# Mutating a nanobody against riboflavin synthase

The target is riboflavin synthase from a Planctomycetota bacterium: MFTGIVERTGVVETAVGTGGGLALRLGVMDGSSRVPWRDVELGESIGVNGACLTVVDFDNGEGSAAVSFDVVPESLEKTALGALRPGDSVNIERSLRAGDSFGGHYVTGHVDGTGEVVEMERQGDQVLFRISTLSGLIDQMLDKGSIAVDGVSLTIVQVNRAECWFSFAAIPHTLAWTTFGALSAGQAVNIETDAFGKWALHGLRLENDQPGGEGRQ

The starting binder is a nanobody: QVQLQESGGGLEQPGGSLRLSCATSGVTSSIVFIGWYRQAPGKQRELVATFMSGGGTIYADFVEGRFTISRDNAKNTVYLQMNGLRPEDTAVYYCHAITVGRYTGDDYHYWGQGTQVTVSS

Structure prediction before any mutation:
């Protein structure tokens, strides 16, 4: 379980294909978050650009870790993780623990698909990002609704259904502590739509689906 | 405090090139934007190009691929390479930085004193 409050990044150390999957190793540093650092544990769930991955190996250092994951083919198909290269930065969120503060919104870490950065516009101290994506994801979005982009909880500014894009504004704190300060037009991002949007759309499809049998997944 | 010092302005012919430099000091790792604005006489300052915190860049539409922002972290210097200069590029060019407070979320703005770029008509 994640919140989409991302206050640290990691750096890809290695990314090696494994017969349809990906062996991914990241360096993660403490110095980018106000949350106290904790040693990484085997079997821990970590959000990597919003994808929930399980730690399969690690090497803890002083306020840092090198962390390995096995990314399964299904996750590669749904995410932009397969495009990661050594030196790339990724957003890191560690799963909630008992007693942790809850901010943001409910983020599962199950990426629904990808989008592409099509525009970035400086508006005062903020940057307005426009993200194109598939109509199936756009249909689950609402103006002023919540969305997770590369694991960052954001408020949608506008949804354009006809042109299949949405926008959000990144404030200076978000730009400072996430990968958003490194994005360029043309880059792919992971998208997880809000659970409320999914349930509402699912309910409407069930009401309209006369042949039966198609309301799952 | 963050201090910014511009250099590299001057006179140039249309189609010519200049490279502006912005030396920075007192900089912390919390810089969110660092880049260039310009102000022509009687006009408002306008963005030219900026880095975001992670190295992403934003250019104003009027740049049209003619200018390139770059940096040398070892020298604490940000550059603006200006090619294909036009008379309408004549302005004072300012280095600008925004930092963010980690816990407060407050933004802090810093401006250099400016360097004049003049492109003959």
């Amino acid at each position: 379980m994640f919140t989409g409050i991302v206050e640290r990044t990691g750096v890809v150390e290695t990314a090696v294909g494994t017969g349809g999957g990906l062996a991914l190793r990241l360096g993660v540093m403490d110095g980018s978050s106000r949350v106290p650092w904790r040693d990484v544990e085997l079997g821990e769930s970590i959000g990597v650009n919003g994808a929930c991955l399980t730690v399969v190996d690690f090497d803890n250092g002083e306020g840092s870790a090198a962390v390995s994951f096995d990314v399964v083919p299904e996750s590669l198909e749904k995410t932009a993780l397969g495009a990661l290269r050594p030196g790339d930065s990724v957003n890191i969120e560690r799963s909630l623990r008992a007693g942790d503060s809850f901010g943001g919104h409910y983020v599962t870490g199950h990426v629904d698909g990808t989008g592409e950065v099509v525009e970035m516009e400086r508006q005062g101290d903020q940057v307005l990002f426009r993200i194109s994506t598939l109509s199936g994801l756009i249909d689950q979005m609402l103006d002023k609704g919540s969305i997770a982009v590369d694991g960052v909880s954001l408020t949608i500014v506008q949804v354009n259904r006809a042109e299949c894009w949405f926008s959000f504004a990144a404030i200076p704190h978000t730009l400072a502590w996430t990968t958003f300060g490194a994005l360029s037009a043309g880059q792919a991002v992971n998208i997880e739509t809000d659970a409320f949007g999914k349930w509402a759309l699912h309910g409407l499809r069930l009401e309209n689906d006369q042949p039966g049998g198609e309301g799952r997944q | 405090q963050v201090q910014l010092q511009e250099s590299g302005g001057g006179l140039e012919q249309p189609g010519g090139s200049l490279r502006l430099s912005c030396a920075t000091s007192g900089v912390t790792s919390s810089i969110v934007f660092i880049g260039w604005y310009r102000q022509a006489p009687g006009k408002q300052r306008e963005l030219v190009a900026t880095f975001m915190s992670g190295g992403g860049t934003i250019y104003a539409d009027f740049v049209e691929g003619r200018f390139t922002i770059s940096r040398d972290n070892a020298k604490n210097t940000v550059y603006l390479q200006m090619n294909g200069l036009r008379p309408e590029d004549t302005a004072v060019y300012y280095c600008h930085a925004i930092t963010v407070g980690r816990y407060t979320g407050d933004d802090y703005h810093y401006w250099g004193q400016g360097t004049q770029v003049t492109v003959s008509s």

The site includes target helix residues Pro172, Leu175, Trp177 and Gly181, strand residues Met120, Arg122 and Val127, and loop residues Arg34 and Asp125. Numbering runs sequentially along each chain, without an antibody scheme. All structures and binding effects here are a model's predictions, not measurements.

Each step mutates the binder and is compared with the reference, the best design so far.

## Gly54 to Asn, Gly55 to Asp

Is the binder improved by Gly54 to Asn with Gly55 to Asp? It appears not; predicted binding worsens greatly. Both CDR2 glycines hydrogen-bond, backbone to backbone, with target Gly181, whereas the variant cannot be placed reliably. Such a close approach may leave little room for side chains.

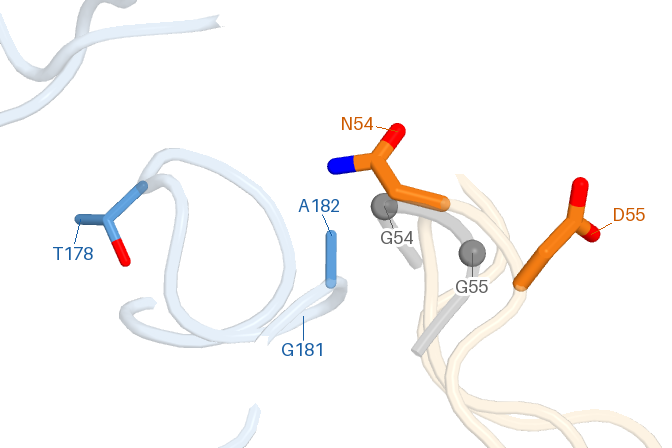
Gly54 to Asn and Gly55 to Asp near target Gly181 and Ala182, with old side chains gray, new ones orange and target residues blue. Only one of the repeated predictions is pictured each time, with dashes for its possible hydrogen bonds; the description keeps to bonds found in a majority of the models.

## Ser53 to Phe, Gly55 to Ala

True or false: with Ser53 to Phe and Gly55 to Ala, predicted binding falls below the reference. True, and by far. In CDR2, Ser53 hydrogen-bonds to the backbone of target Leu175, and Gly55 to that of target Gly181. No dependable pose remains, perhaps because Phe lacks serine's hydroxyl and both replacements add bulk.

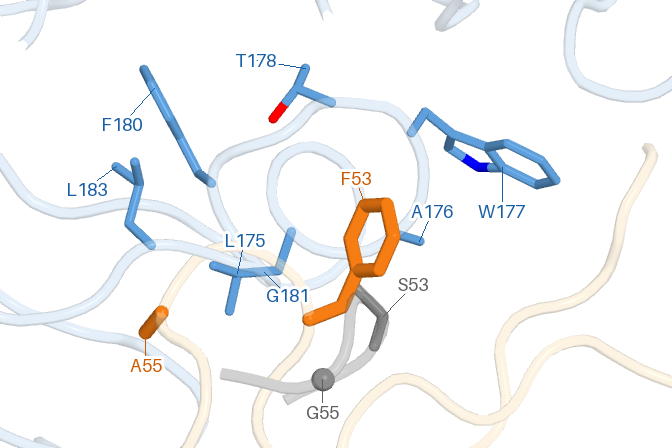
Ser53 to Phe and Gly55 to Ala, overlaid on the earlier pose, near target Leu175 and Gly181.

## Ser53 to Tyr, Val100 to Met

Do Ser53 to Tyr and Val100 to Met make a stronger or weaker binder? Much weaker, as modelled. Ser53 bonds to target Leu175, and CDR3's Val100 rests against target Pro172 and His173; the variant's position is uncertain. Tyrosine has a hydroxyl, but probably holds it too far out to replace serine's.

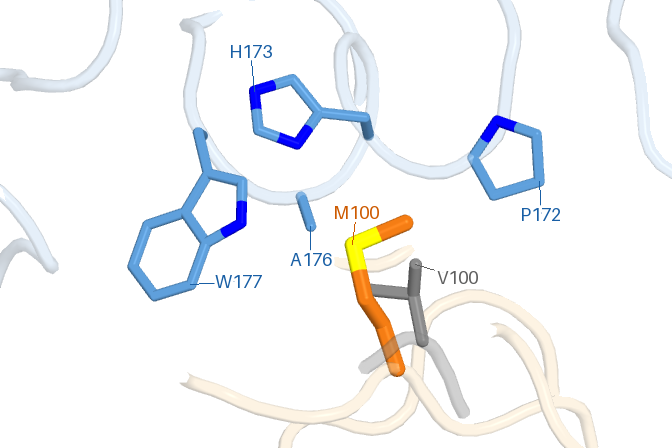
Val100 to Met near target Pro172 and His173.

## Gly56 to Asn, Asp107 to Glu

Is Gly56 to Asn with Asp107 to Glu affinity-enhancing, affinity-reducing or neutral? Sharply affinity-reducing, in the prediction. Gly56 is another CDR2 backbone partner of target Gly181, while CDR3's Asp107 lies near the like-charged target Asp125. The variant finds no convincing fit. Asn may crowd the loop, and Glu keeps the negative charge.

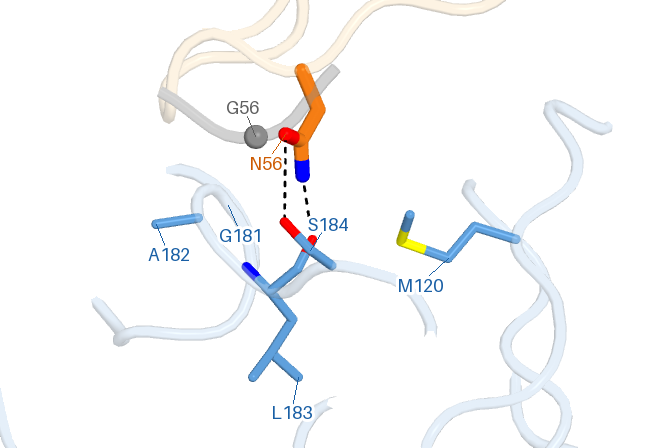
Gly56 to Asn near target Met120, Gly181 and Ala182.

## Gly56 to Arg, Tyr103 to Phe

What is the verdict on Gly56 to Arg with Tyr103 to Phe: help, hindrance or neither? A large predicted hindrance. Gly56's bond to target Gly181 and CDR3 Tyr103's contact with target Arg34 give way to an unreliable pose. Phe preserves the ring, so the long Arg is the likelier cause, though neither is tested alone.

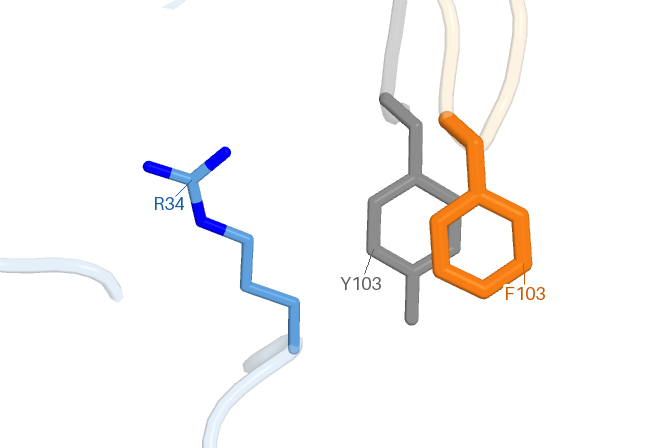
Tyr103 to Phe, overlaid on the earlier pose, beside target Arg34.

## Gly54 to His, Gly56 to Val

Do Gly54 to His and Gly56 to Val improve the binder? It seems not; computed binding declines. His54 lies against target Gly181 and Ala182, and Val56 against that same alanine, but all three of the loop's backbone bonds to Gly181 vanish, including unmutated Gly55's. Binder His109 also loses its hydrogen bond to target Asp125. The new packing appears to be poor compensation.

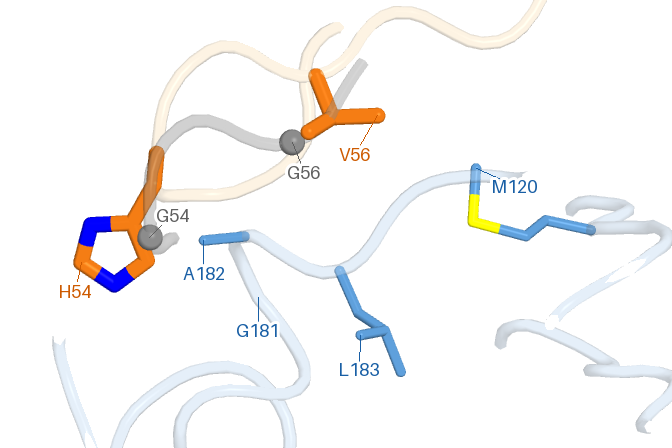
Gly54 to His and Gly56 to Val near target Gly181 and Ala182.

## Ser53 to Phe, Asp107 to Asn

True or false: Ser53 to Phe with Asp107 to Asn is predicted to bind less well than the reference. True, much less well. Asn removes the like charge near target Asp125, but Phe removes the hydroxyl facing target Leu175, and no trustworthy complex emerges. Any benefit of neutralizing position 107 could be masked.

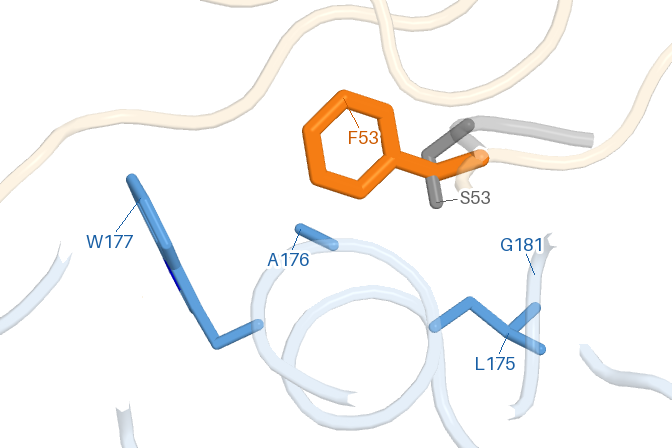
Ser53 to Phe, overlaid on the earlier pose, near target Leu175 and Ala176.

## Thr50 to Arg, Met52 to Phe

Is the variant with Thr50 to Arg and Met52 to Phe stronger or weaker? Far weaker, by prediction. In CDR2, Thr50 only grazes target Arg122, while Met52 nestles against target Met120, Val127 and Gly181. The variant has no clear placement. Two neighboring arginines may repel, and a rigid ring may fit worse than flexible methionine.

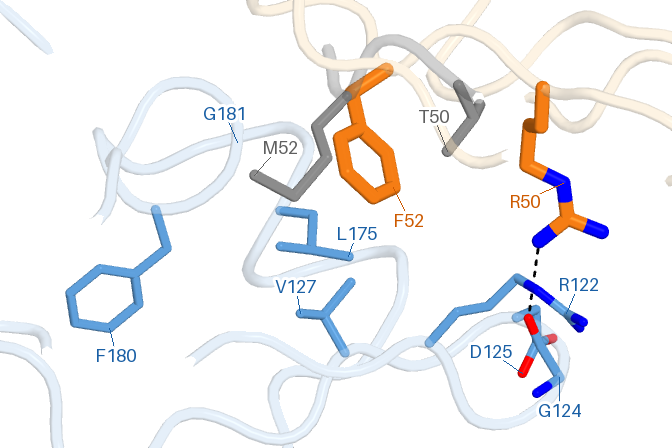
Thr50 to Arg and Met52 to Phe near target Arg122, Val127 and Gly181.

## Arg102 to Tyr, Asp107 to Arg

How does Arg102 to Tyr with Asp107 to Arg classify: enhancing, reducing or neutral? It strongly reduces predicted affinity. CDR3's Arg102 hydrogen-bonds to the backbone of target Ser32 and Ser33 and leans on target Trp177; the variant's pose is doubtful. Arg107 could in principle attract target Asp125, but its bulk or the loss of Arg102 may outweigh that.

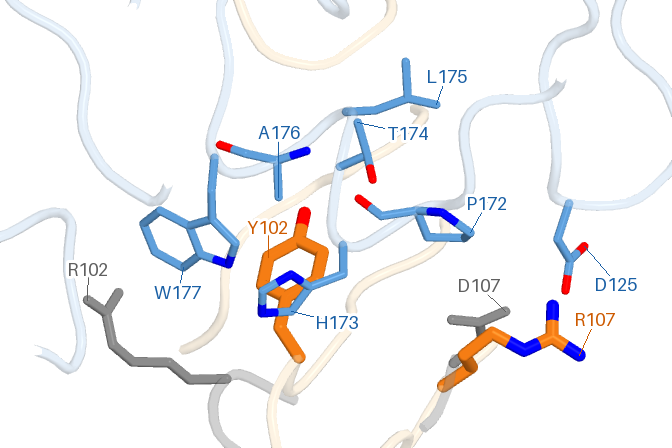
Arg102 to Tyr and Asp107 to Arg, overlaid on the earlier pose, near target Asp125 and Trp177.

## Ile98 to Leu, Thr104 to Ser

Are Ile98 to Leu and Thr104 to Ser a help, a hindrance or neither? A predicted help, and this variant becomes the reference. In CDR3, Ile98 merely brushes target Arg122 and Asp125, whereas Leu98 settles against target Asp125 and Pro172. Leucine branches farther from the backbone, which may suit the space. Position 104 has no lasting target contact either way, so Leu98 is the more plausible contributor, though it is not isolated.

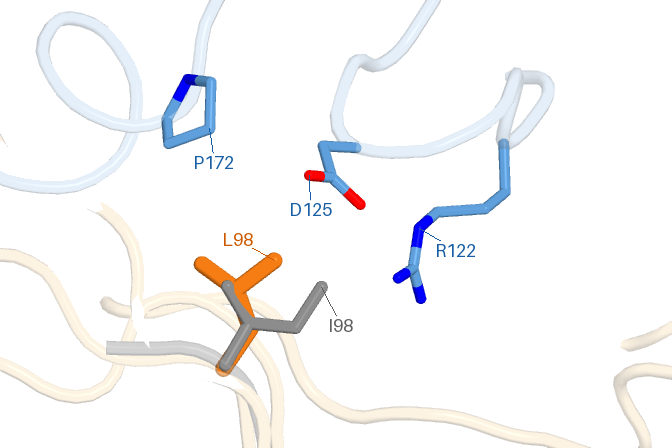
Ile98 to Leu near target Arg122, Asp125 and Pro172.

## Ser53 to Arg, His109 to Asn

Is the new reference improved by Ser53 to Arg with His109 to Asn? Apparently not; modelled binding drops steeply. Arg53 touches target Ala176 instead of bonding to target Leu175. In CDR3, the shorter Asn109 scarcely reaches target Asp125, which His109 hydrogen-bonds. Binder Met52 also leaves target Met120, suggesting that the disturbance spreads.

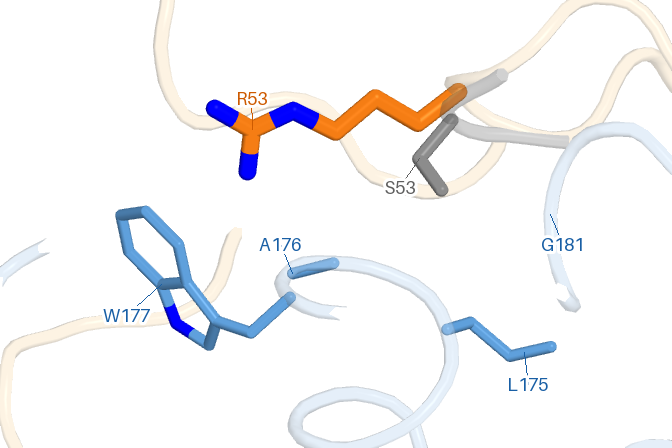
Ser53 to Arg near target Leu175 and Ala176.

## Ser30 to Val, Asp107 to Thr

True or false: Ser30 to Val with Asp107 to Thr lowers predicted binding. False; it rises, and both mutations join Leu98 and Ser104 in the reference. CDR1's Ser30 hardly meets target Ala176 and Trp177, while Val30 packs against both. Thr107 keeps the contact that Asp107 now makes with target Pro172, without the like charge beside target Asp125. Better nonpolar packing and less repulsion may both contribute, even though binder Arg102 loses its bond to target Ser33.

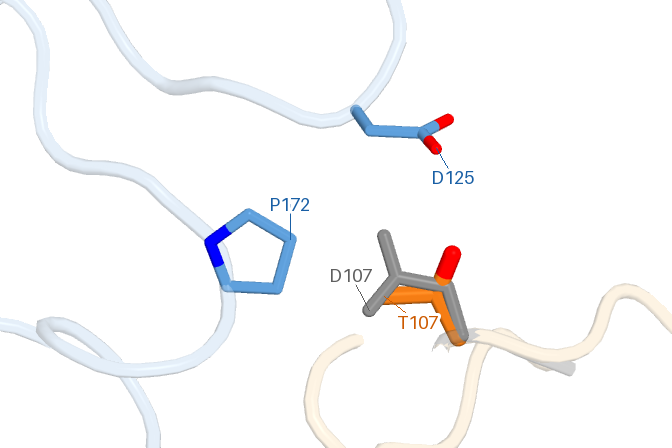
Asp107 to Thr near target Asp125 and Pro172.

## Val32 to Gly, Tyr103 to Gly

Do Val32 to Gly and Tyr103 to Gly give a stronger or weaker binder? Weaker, in the model. CDR1's Val32 covers target Pro172 and Leu175, and Tyr103 lies along target Arg34; the glycines give up nearly all of this. Binder Ser53 gains a backbone partner in target Ala176, but that apparently cannot offset the lost packing.

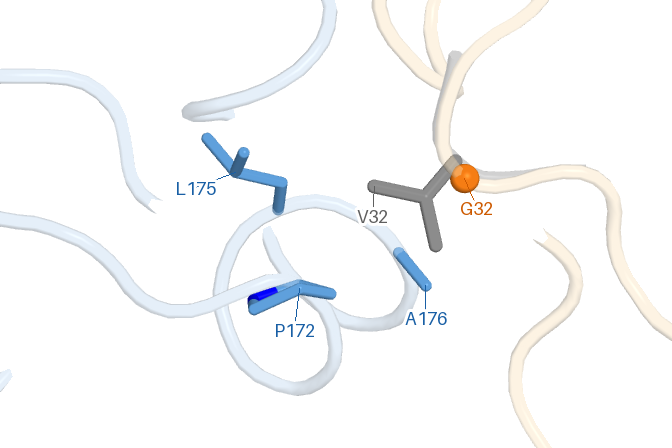
Val32 to Gly near target Pro172 and Leu175.

## Gly54 to Val, Ile58 to Thr

Is Gly54 to Val with Ile58 to Thr enhancing, reducing or neutral? It greatly reduces computed affinity. Val54 keeps the backbone bond to target Gly181, but CDR2's Thr58 gives up isoleucine's contacts with target Met120 and Val127. Binder Phe33, Leu47 and Met52 each lose a contact too, while Thr50 gains a hydrogen bond to target Arg122. Weakened hydrophobic packing is a plausible explanation.

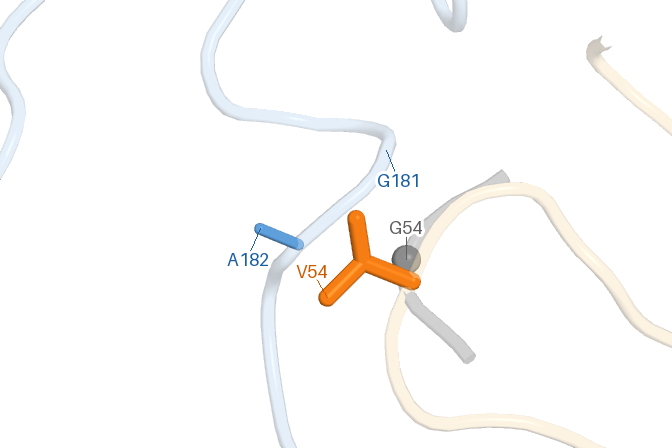
Gly54 to Val near target Gly181 and Ala182, with the old binder overlaid on the new pose.

## Ser53 to Gln, Leu98 to Asn

Do Ser53 to Gln and Leu98 to Asn help, hinder or do neither? They are expected to hinder considerably. Gln53 trades the bond to target Leu175 for contact with target Ala176, and binder Gly55 loses its bond to target Gly181. Asn98 abandons leucine's packing and hydrogen-bonds to target Arg122, while binder Thr107 bonds to target Asp125. New hydrogen bonds do not guarantee a better design.

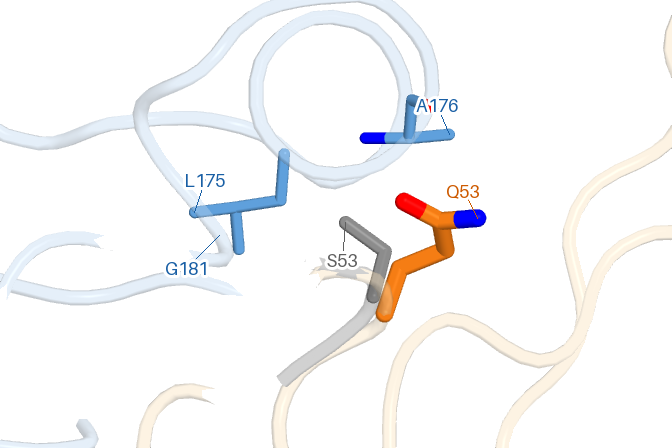
Ser53 to Gln near target Leu175, Ala176 and Gly181.

## Val32 to Trp, Tyr103 to Trp

Is the binder improved by Val32 to Trp with Tyr103 to Trp? It appears not; predicted binding is far poorer. Val32's contacts with target Pro172 and Leu175, and Tyr103's with target Arg34, give way to an uncertain arrangement. Since both shrinking and enlarging this pair fare worse, size probably matters at one or both positions.

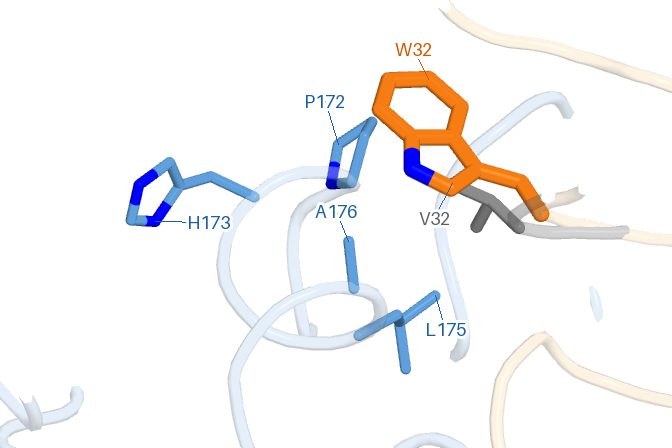
Val32 to Trp near target Pro172 and Leu175.

## Ser53 to Pro, Arg102 to Lys

True or false: Ser53 to Pro with Arg102 to Lys binds less well than the reference in the model. True. Lys102 preserves Arg102's current backbone bond to target Gly31 and its contact with target Trp177. Pro53 touches target Leu175 and Gly181 but loses serine's hydrogen bond, and binder Gly55 and Gly56 lose theirs. That points to proline reshaping the loop, without proving it.

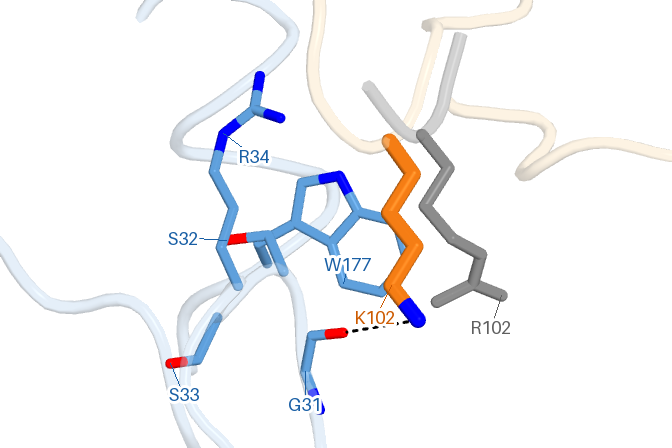
Arg102 to Lys near target Gly31, Ser32 and Trp177.

## The resulting design

The best design carries Ser30 to Val, Ile98 to Leu, Thr104 to Ser and Asp107 to Thr. It is predicted to bind far better than the starting nanobody, with a confidently modelled interface.

Its sequence is: QVQLQESGGGLEQPGGSLRLSCATSGVTSVIVFIGWYRQAPGKQRELVATFMSGGGTIYADFVEGRFTISRDNAKNTVYLQMNGLRPEDTAVYYCHALTVGRYSGDTYHYWGQGTQVTVSS

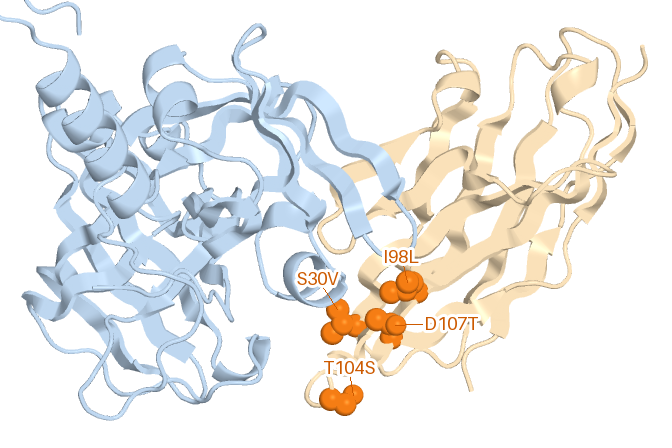
The whole final complex, with the target pale blue, the binder pale orange and side chains that differ from the start as orange spheres.

## What does this target want from a binder?

The predictions favor a compact CDR2, with Ser53 bonding to the backbone of target Leu175 and glycines 54 to 56 meeting target Gly181. Every variant altering this stretch fares worse, although all mutations come in pairs, so individual effects remain inferences.

Around it, they favor fitted hydrophobic side chains: Met52 and Ile58 on target Met120 and Val127, Val30 on target Ala176 and Trp177, Val32 on target Pro172 and Leu175, and Leu98 on target Pro172 and Asp125. Binder Phe33 spans the target's strand and helix residues, while framework Tyr37 and Leu47 meet target Arg122.

In CDR3, they favor a long, positive Arg102 by target Gly31 and Trp177, aromatic Tyr103 on target Arg34, and hydrogen-bonding His109 with small, neutral Thr107 near target Asp125. They disfavor bulk or proline in the CDR2 turn, drastic size changes at binder positions 32 and 103, and trading hydrophobic packing for polar contacts.